Designing a minibinder against Cas2, mutation by mutation

The target is CRISPR-associated endoribonuclease Cas2 2 from Cyanophyceae.

Target sequence: MDFWLVCYDVRDDKRRRKLAKLLEQRCQRVQYSVFECPLPEKVLTDLLHRRWLKELNLKEDSLRAYPLQRQSRSQAKIFGSPDLYEPPDFLIL

Starting binder sequence: SSKDVSDEEFFKRQDKVIEILAKEQGVSQPEAFSRLYYALLEAGGGDLEKAQDLFLPFAEKVLKENQ

Predicted complex (target, then binder):
Amino acid sequence: MDFWLVCYDVRDDKRRRKLAKLLEQRCQRVQYSVFECPLPEKVLTDLLHRRWLKELNLKEDSLRAYPLQRQSRSQAKIFGSPDLYEPPDFLIL
Amino acid sequence: SSKDVSDEEFFKRQDKVIEILAKEQGVSQPEAFSRLYYALLEAGGGDLEKAQDLFLPFAEKVLKENQ
């Protein structure tokens, strides 16, 4: 199973909120603009091109997707509150 | 999806199906999507396009059973 770290910098509040809502349907939100996505590369790429990237203004916004090995994710060091505004499904310490 | 359904309609149905499955299975929407997608990929022999073609009949069944 592939695993991806998706993060973005979106300047417009409406576009940012919309993108976050779309990502929350498929990924675990771990920071305001950072998501962990347990998705195969083909699925991630499909969602990016057909749905998520359409919410960006590529002149001023950016999005990055980094592949992560499951072992590297399980070894993450996490500090501070694990709660944002939704319970995390797979927060790993 | 197939060539018969727009991207917007495809994802609208996918969103609705995932919401239903998450509620039925007592899991988060990301987990419900992961479970659904693995099942569709397996049924399609690991082919993404075939998995998406299988989604629409499956979605029709789920949506009818929950109308």

Nothing here is measured at the bench: the structures and the effects on binding are all computed predictions.

True or false: the binder mutations Q14->E and Q52->K together boost affinity for the target. True, predicted affinity goes up. Position 14, in the binder's first helix, trades a hydrogen bond to target R26 for a salt bridge. Position 52, in the third helix, does the same with target D46, although K52 also sits near the target's positive R50. Pairing opposite charges probably helps, but neither mutation can take the credit alone. Both enter the template, the best design so far, on which the next trial builds.

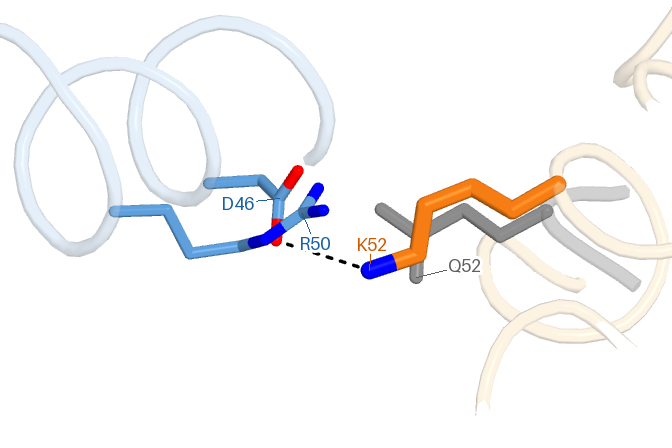
Q52->K beside target D46 and R50, with the old side chain in gray, the new one in orange and the target's residues in blue. The close-ups each come from a single predicted structure, whose polar contacts are dashed; the text counts only contacts that most of the models share.

Had the template carried E31->Y and L48->I, would it hold the target more firmly? Yes, it is predicted to. In the binder's second helix, Y31 keeps the contact with target F90 and adds D89. In the third, I48 reaches target V43 as well as K42 and D46. Binder S28 also gains hydrogen bonds to target D89. A closer fit at either site could explain the gain, and both mutations are kept.

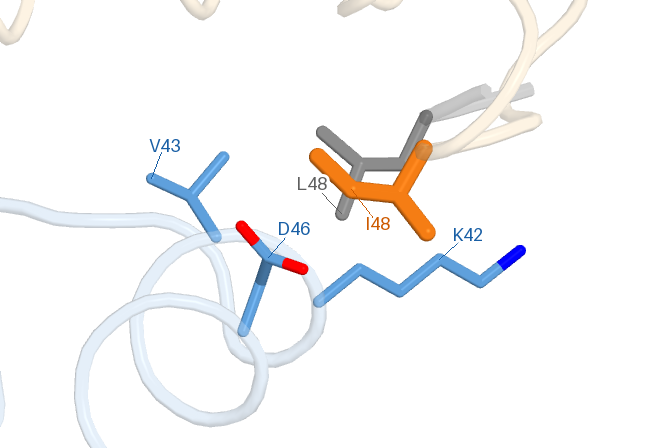
L48->I with target K42, V43 and D46.

Do D7->Y and Y38->V make a better or a worse binder? A far worse one, by prediction. In the first helix, Y7 gives up a salt bridge to target R50 and only grazes target K54. In the second, the short V38 still meets target P40, but loses the tyrosine's contact with target M1 and its hydrogen bond to the backbone of target D2. Either loss may matter, and the template stands.

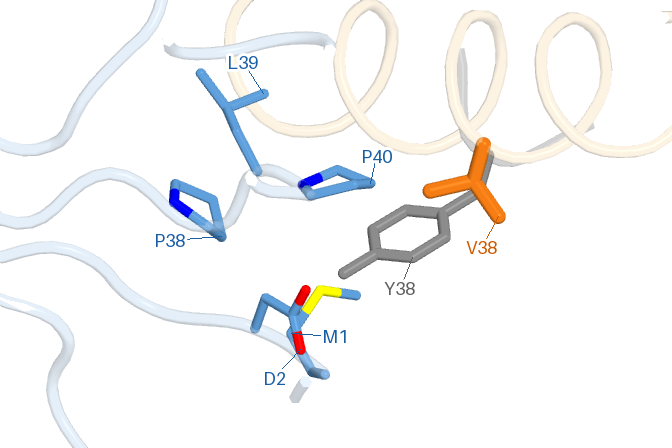
Y38->V with target M1, D2, P38, L39 and P40.

Are P30->H and Y31->K likely to strengthen binding? No, they are predicted to weaken it greatly. Binder P30, in the second helix, rests against target Q25, R26, C27 and F90. Histidine leaves Q25 and F90 for target Q28 and a hydrogen bond to E86. K31 forms salt bridges with target E86 and D89 but also lets go of F90, and binder S28 loses its hydrogen bonds to D89. The new polar contacts seem a poor exchange for the old fit, and neither mutation is kept.

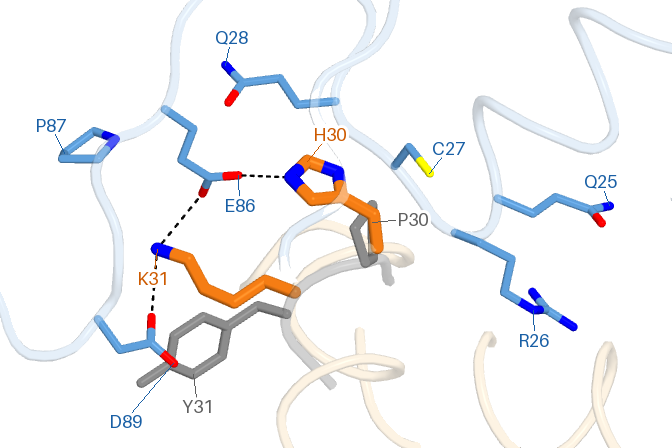
P30->H and Y31->K among target Q25, R26, C27, Q28, E86 and D89.

What happens to affinity when V27->H and Y38->W are introduced? Predicted affinity falls sharply. Position 27, in a binder loop, only brushes target D89 before and after. W38 spreads over target M1, D2, L39 and P40, and its hydrogen bond goes to the backbone of target P38 instead of D2. Tryptophan touches more of the target than tyrosine does, so the contacts don't readily explain the drop. The template is unchanged.

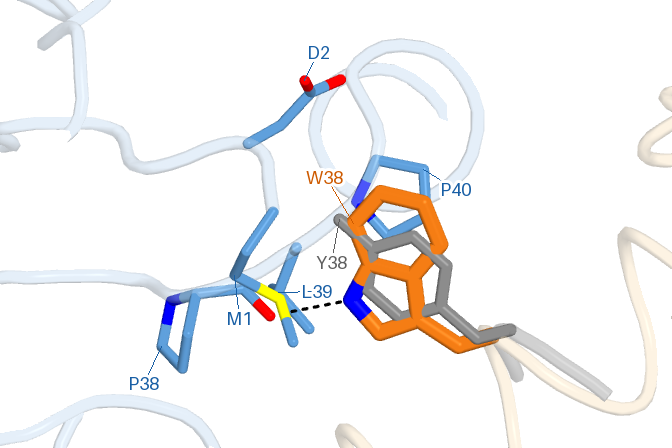
Y38->W with target M1, D2, P38, L39 and P40.

True or false: F11->N raises affinity for the target. True, computed affinity goes up. The phenylalanine in the first helix lies against target R50 and R51. Asparagine stays against R51 and hydrogen bonds to both the side chain and the backbone of R50. Its binder neighbors adjust too: F10 meets R50, E14 forms a salt bridge with it, and D7 moves its salt bridge from R50 to target K54. A small polar residue appears to suit these arginines better than an aromatic ring, and N11 joins the template.

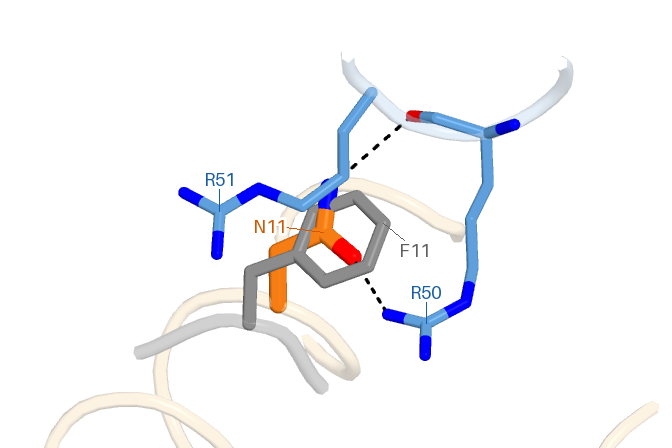
F11->N beside target R50 and R51.

With P30->L, would the binder hold on more firmly? No, less firmly in the model. Leucine keeps target R26 and C27 but exchanges Q25 and F90 for Q28 and P38, and the hydrogen bonds from binder S28 to target D89 disappear again. The compact, rigid proline may help position the preceding loop, and it stays in the template.

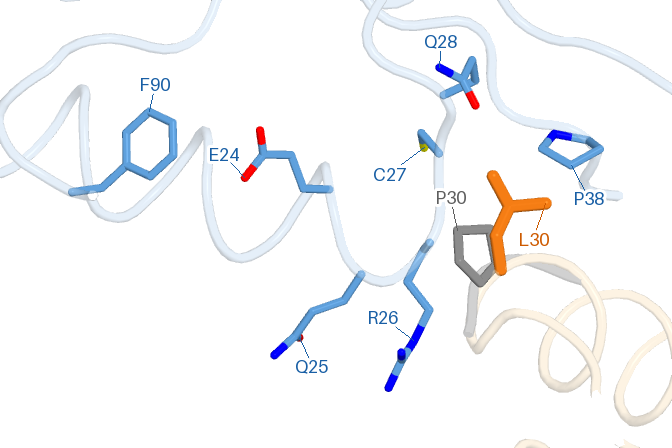
P30->L with target Q25, R26, C27, Q28, P38 and F90.

Is the binder better or worse with D15->Y and Y38->V? It is predicted to be worse. In the first helix, D15 has salt bridges to target R26 and R51, which tyrosine replaces with a contact to target Q25. V38 touches both target M1 and P40 this time, but its side chain cannot hydrogen bond to the backbone of D2. Each mutation removes a polar interaction, so either could be responsible, and both are dropped.

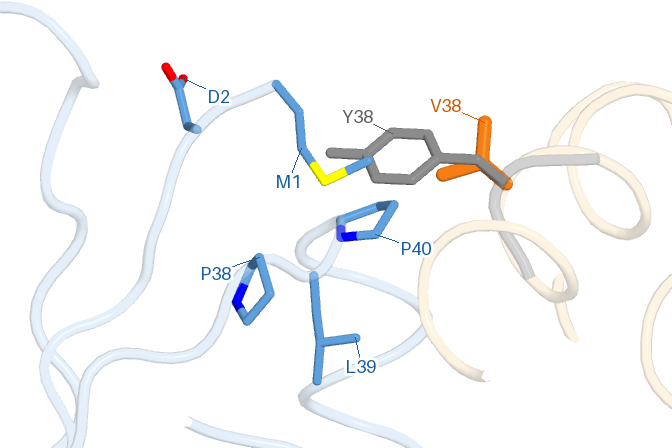
Y38->V near target M1, D2, P38, L39 and P40.

Is the pair Y31->F and F33->Y likely to tighten binding? No, the predicted effect is about neutral. F31 stays on target D89 and swaps F90 for L93. Y33, also in the second helix, meets the same target residues as the phenylalanine: R26, L39, V43 and L47. Binder N11 loses its hydrogen bond to the backbone of target R50. Both sites seem to accept a similar ring, though opposing effects could be cancelling. The template keeps Y31 and F33.

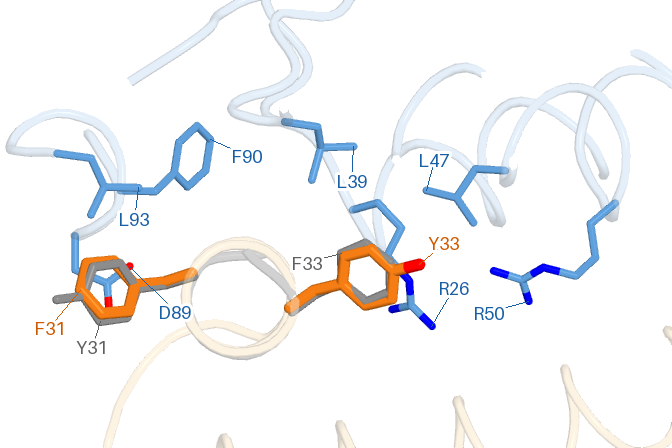
F33->Y and Y31->F with target R26, L39, L47, R50, D89, F90 and L93.

What does Q29->S do to affinity? Modelled affinity holds steady. The glutamine, early in the second helix, only skims target Q25 and R26, whereas serine hydrogen bonds to R26 and to the backbone of Q25. These bonds bring no clear benefit, perhaps because they merely replace bonds to water. Q29 remains in the template.

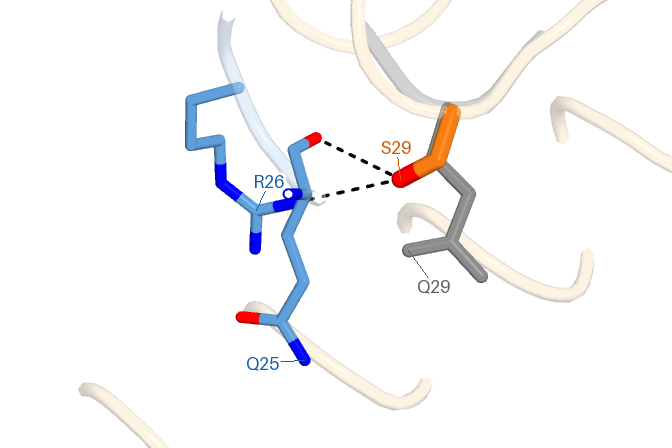
Q29->S beside target Q25 and R26.

True or false: P30->N improves affinity. False; predicted affinity goes down. Asparagine hydrogen bonds to the target backbone at Q25 and C27 and still lies against R26 and C27. However, the contact with target F90 goes, along with the hydrogen bonds between binder S28 and target D89. Those losses apparently outweigh the new bonds, so the mutation is set aside.

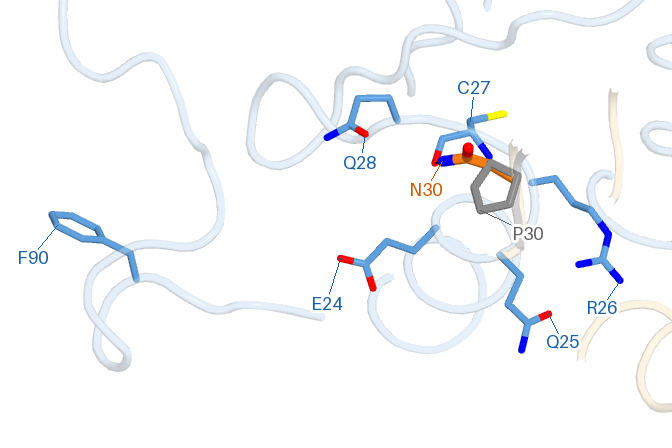
P30->N with target E24, Q25, R26, C27, Q28 and F90.

Had the template carried N11->D and Y38->E, would its grip be firmer? No, it is computed to be looser. D11 replaces hydrogen bonds to target R50 with salt bridges to R50 and R51, while binder D7 slips off R50. E38 keeps only a faint touch on target M1, losing P40 and the hydrogen bond to the backbone of D2. Losing the tyrosine is a plausible cause, but this trial doesn't separate the two mutations. Neither is carried forward.

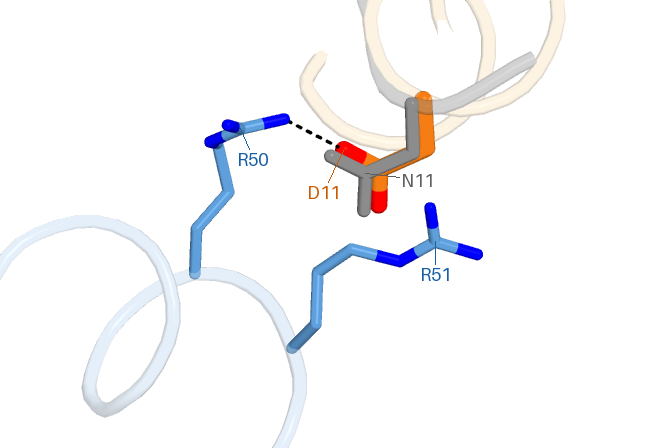
N11->D beside target R50 and R51.

Does P30->D turn this into a better or a worse binder? A worse one, according to the prediction. Aspartate makes a backbone hydrogen bond with target Q25 and keeps R26 and C27, and binder E14 gains a salt bridge to target R51. Yet position 30 loses target F90, and binder S28 loses its backbone hydrogen bond to target D89. Histidine, leucine and asparagine disturb those same contacts, which suggests that they are part of what proline provides. The template stays as it is.

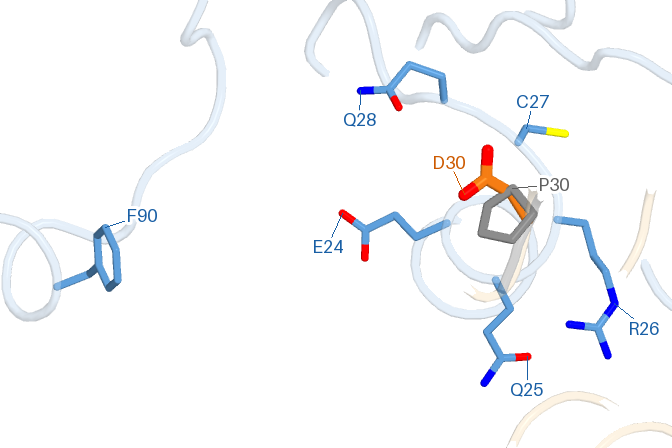
P30->D with target E24, Q25, R26, C27, Q28 and F90.

Are D7->N and E49->D likely to strengthen binding? No, they are expected to be roughly neutral. N7 loses the salt bridge to target K54 and just grazes R50. In the third helix, the shorter D49 no longer holds a negative charge close to target D46 and makes no lasting contact. A lost attraction may offset a relieved repulsion, or both may matter little. The template retains D7 and E49.

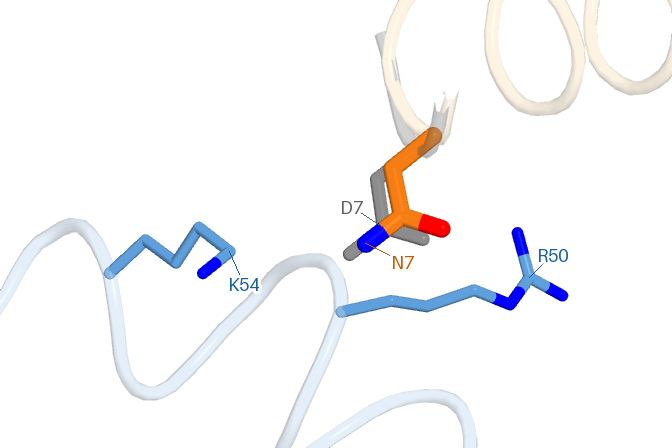
D7->N beside target R50 and K54.

What happens to affinity when Y31->K and K52->E go in together? Predicted affinity falls a long way. K31 abandons target D89 and F90 and finds no stable partner. E52 gains a salt bridge to target R50, but the one to target D46 gives way to a meeting of negative charges. Binder E49 no longer sits close to D46. Both mutations could contribute to the loss, and neither is kept.

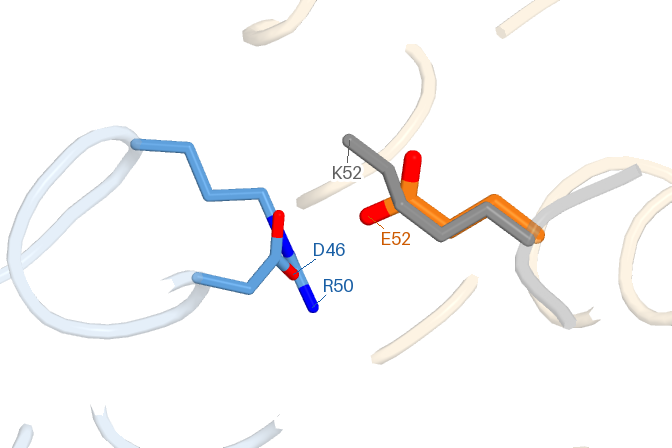
K52->E beside target D46 and R50.

True or false: K52->E on its own boosts affinity. False; computed affinity goes down, so K52 stays. Again the glutamate pairs with target R50 while facing the like charge of target D46, which suggests that D46 is the more valuable partner here. The drop is smaller than in the previous trial, made on the same template, implying that Y31->K does additional harm there.

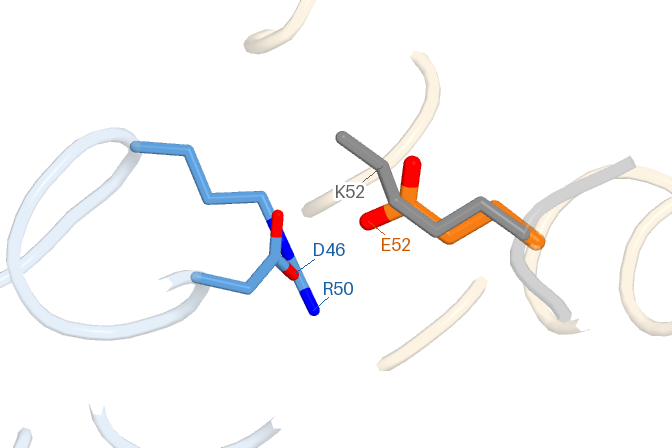
K52->E with target D46 and R50.

The best design overall carries Q14->E, Q52->K, E31->Y, L48->I and F11->N. It is predicted to bind far better than the starting design, and its interface is modelled with confidence.

Final binder sequence: SSKDVSDEEFNKREDKVIEILAKEQGVSQPYAFSRLYYALLEAGGGDIEKAKDLFLPFAEKVLKENQ

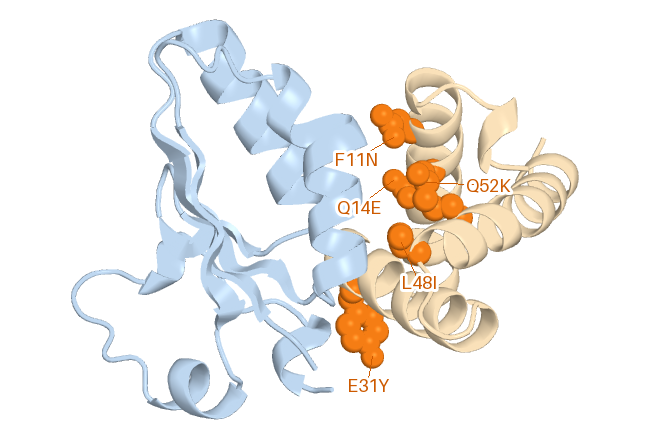
The whole final complex, with the target in pale blue, the binder in pale orange and the side chains that differ from the start as orange spheres.

What does this target want from a binder? Along the binder's first helix, the predictions favor polar and acidic side chains facing the target's R26, R50 and R51. Asparagine does better than phenylalanine at position 11, the one gain traced to a single mutation, while E14 and D15 supply salt bridges.

In the second helix, they favor rings. Proline at 30 and an aromatic residue at 31 fit against the target around F90, with binder S28 hydrogen bonding to target D89. An aromatic residue at 33 covers the target's hydrophobic L39, V43 and L47, and tyrosine at 38 lies against target M1 and P40 while bonding to the backbone of D2. In the third helix, the favored design has isoleucine at 48 reaching target V43 and a positive charge at 52 paired with target D46.

The predictions argue against replacing P30, putting lysine at 31 or making 52 acidic. Every design without Y38 also fares worse, though each carries a second mutation. Binder positions 29 and 49 look more forgiving of the changes tried. Throughout, an extra hydrogen bond or salt bridge is no guarantee of better predicted binding, especially when it costs an existing close fit.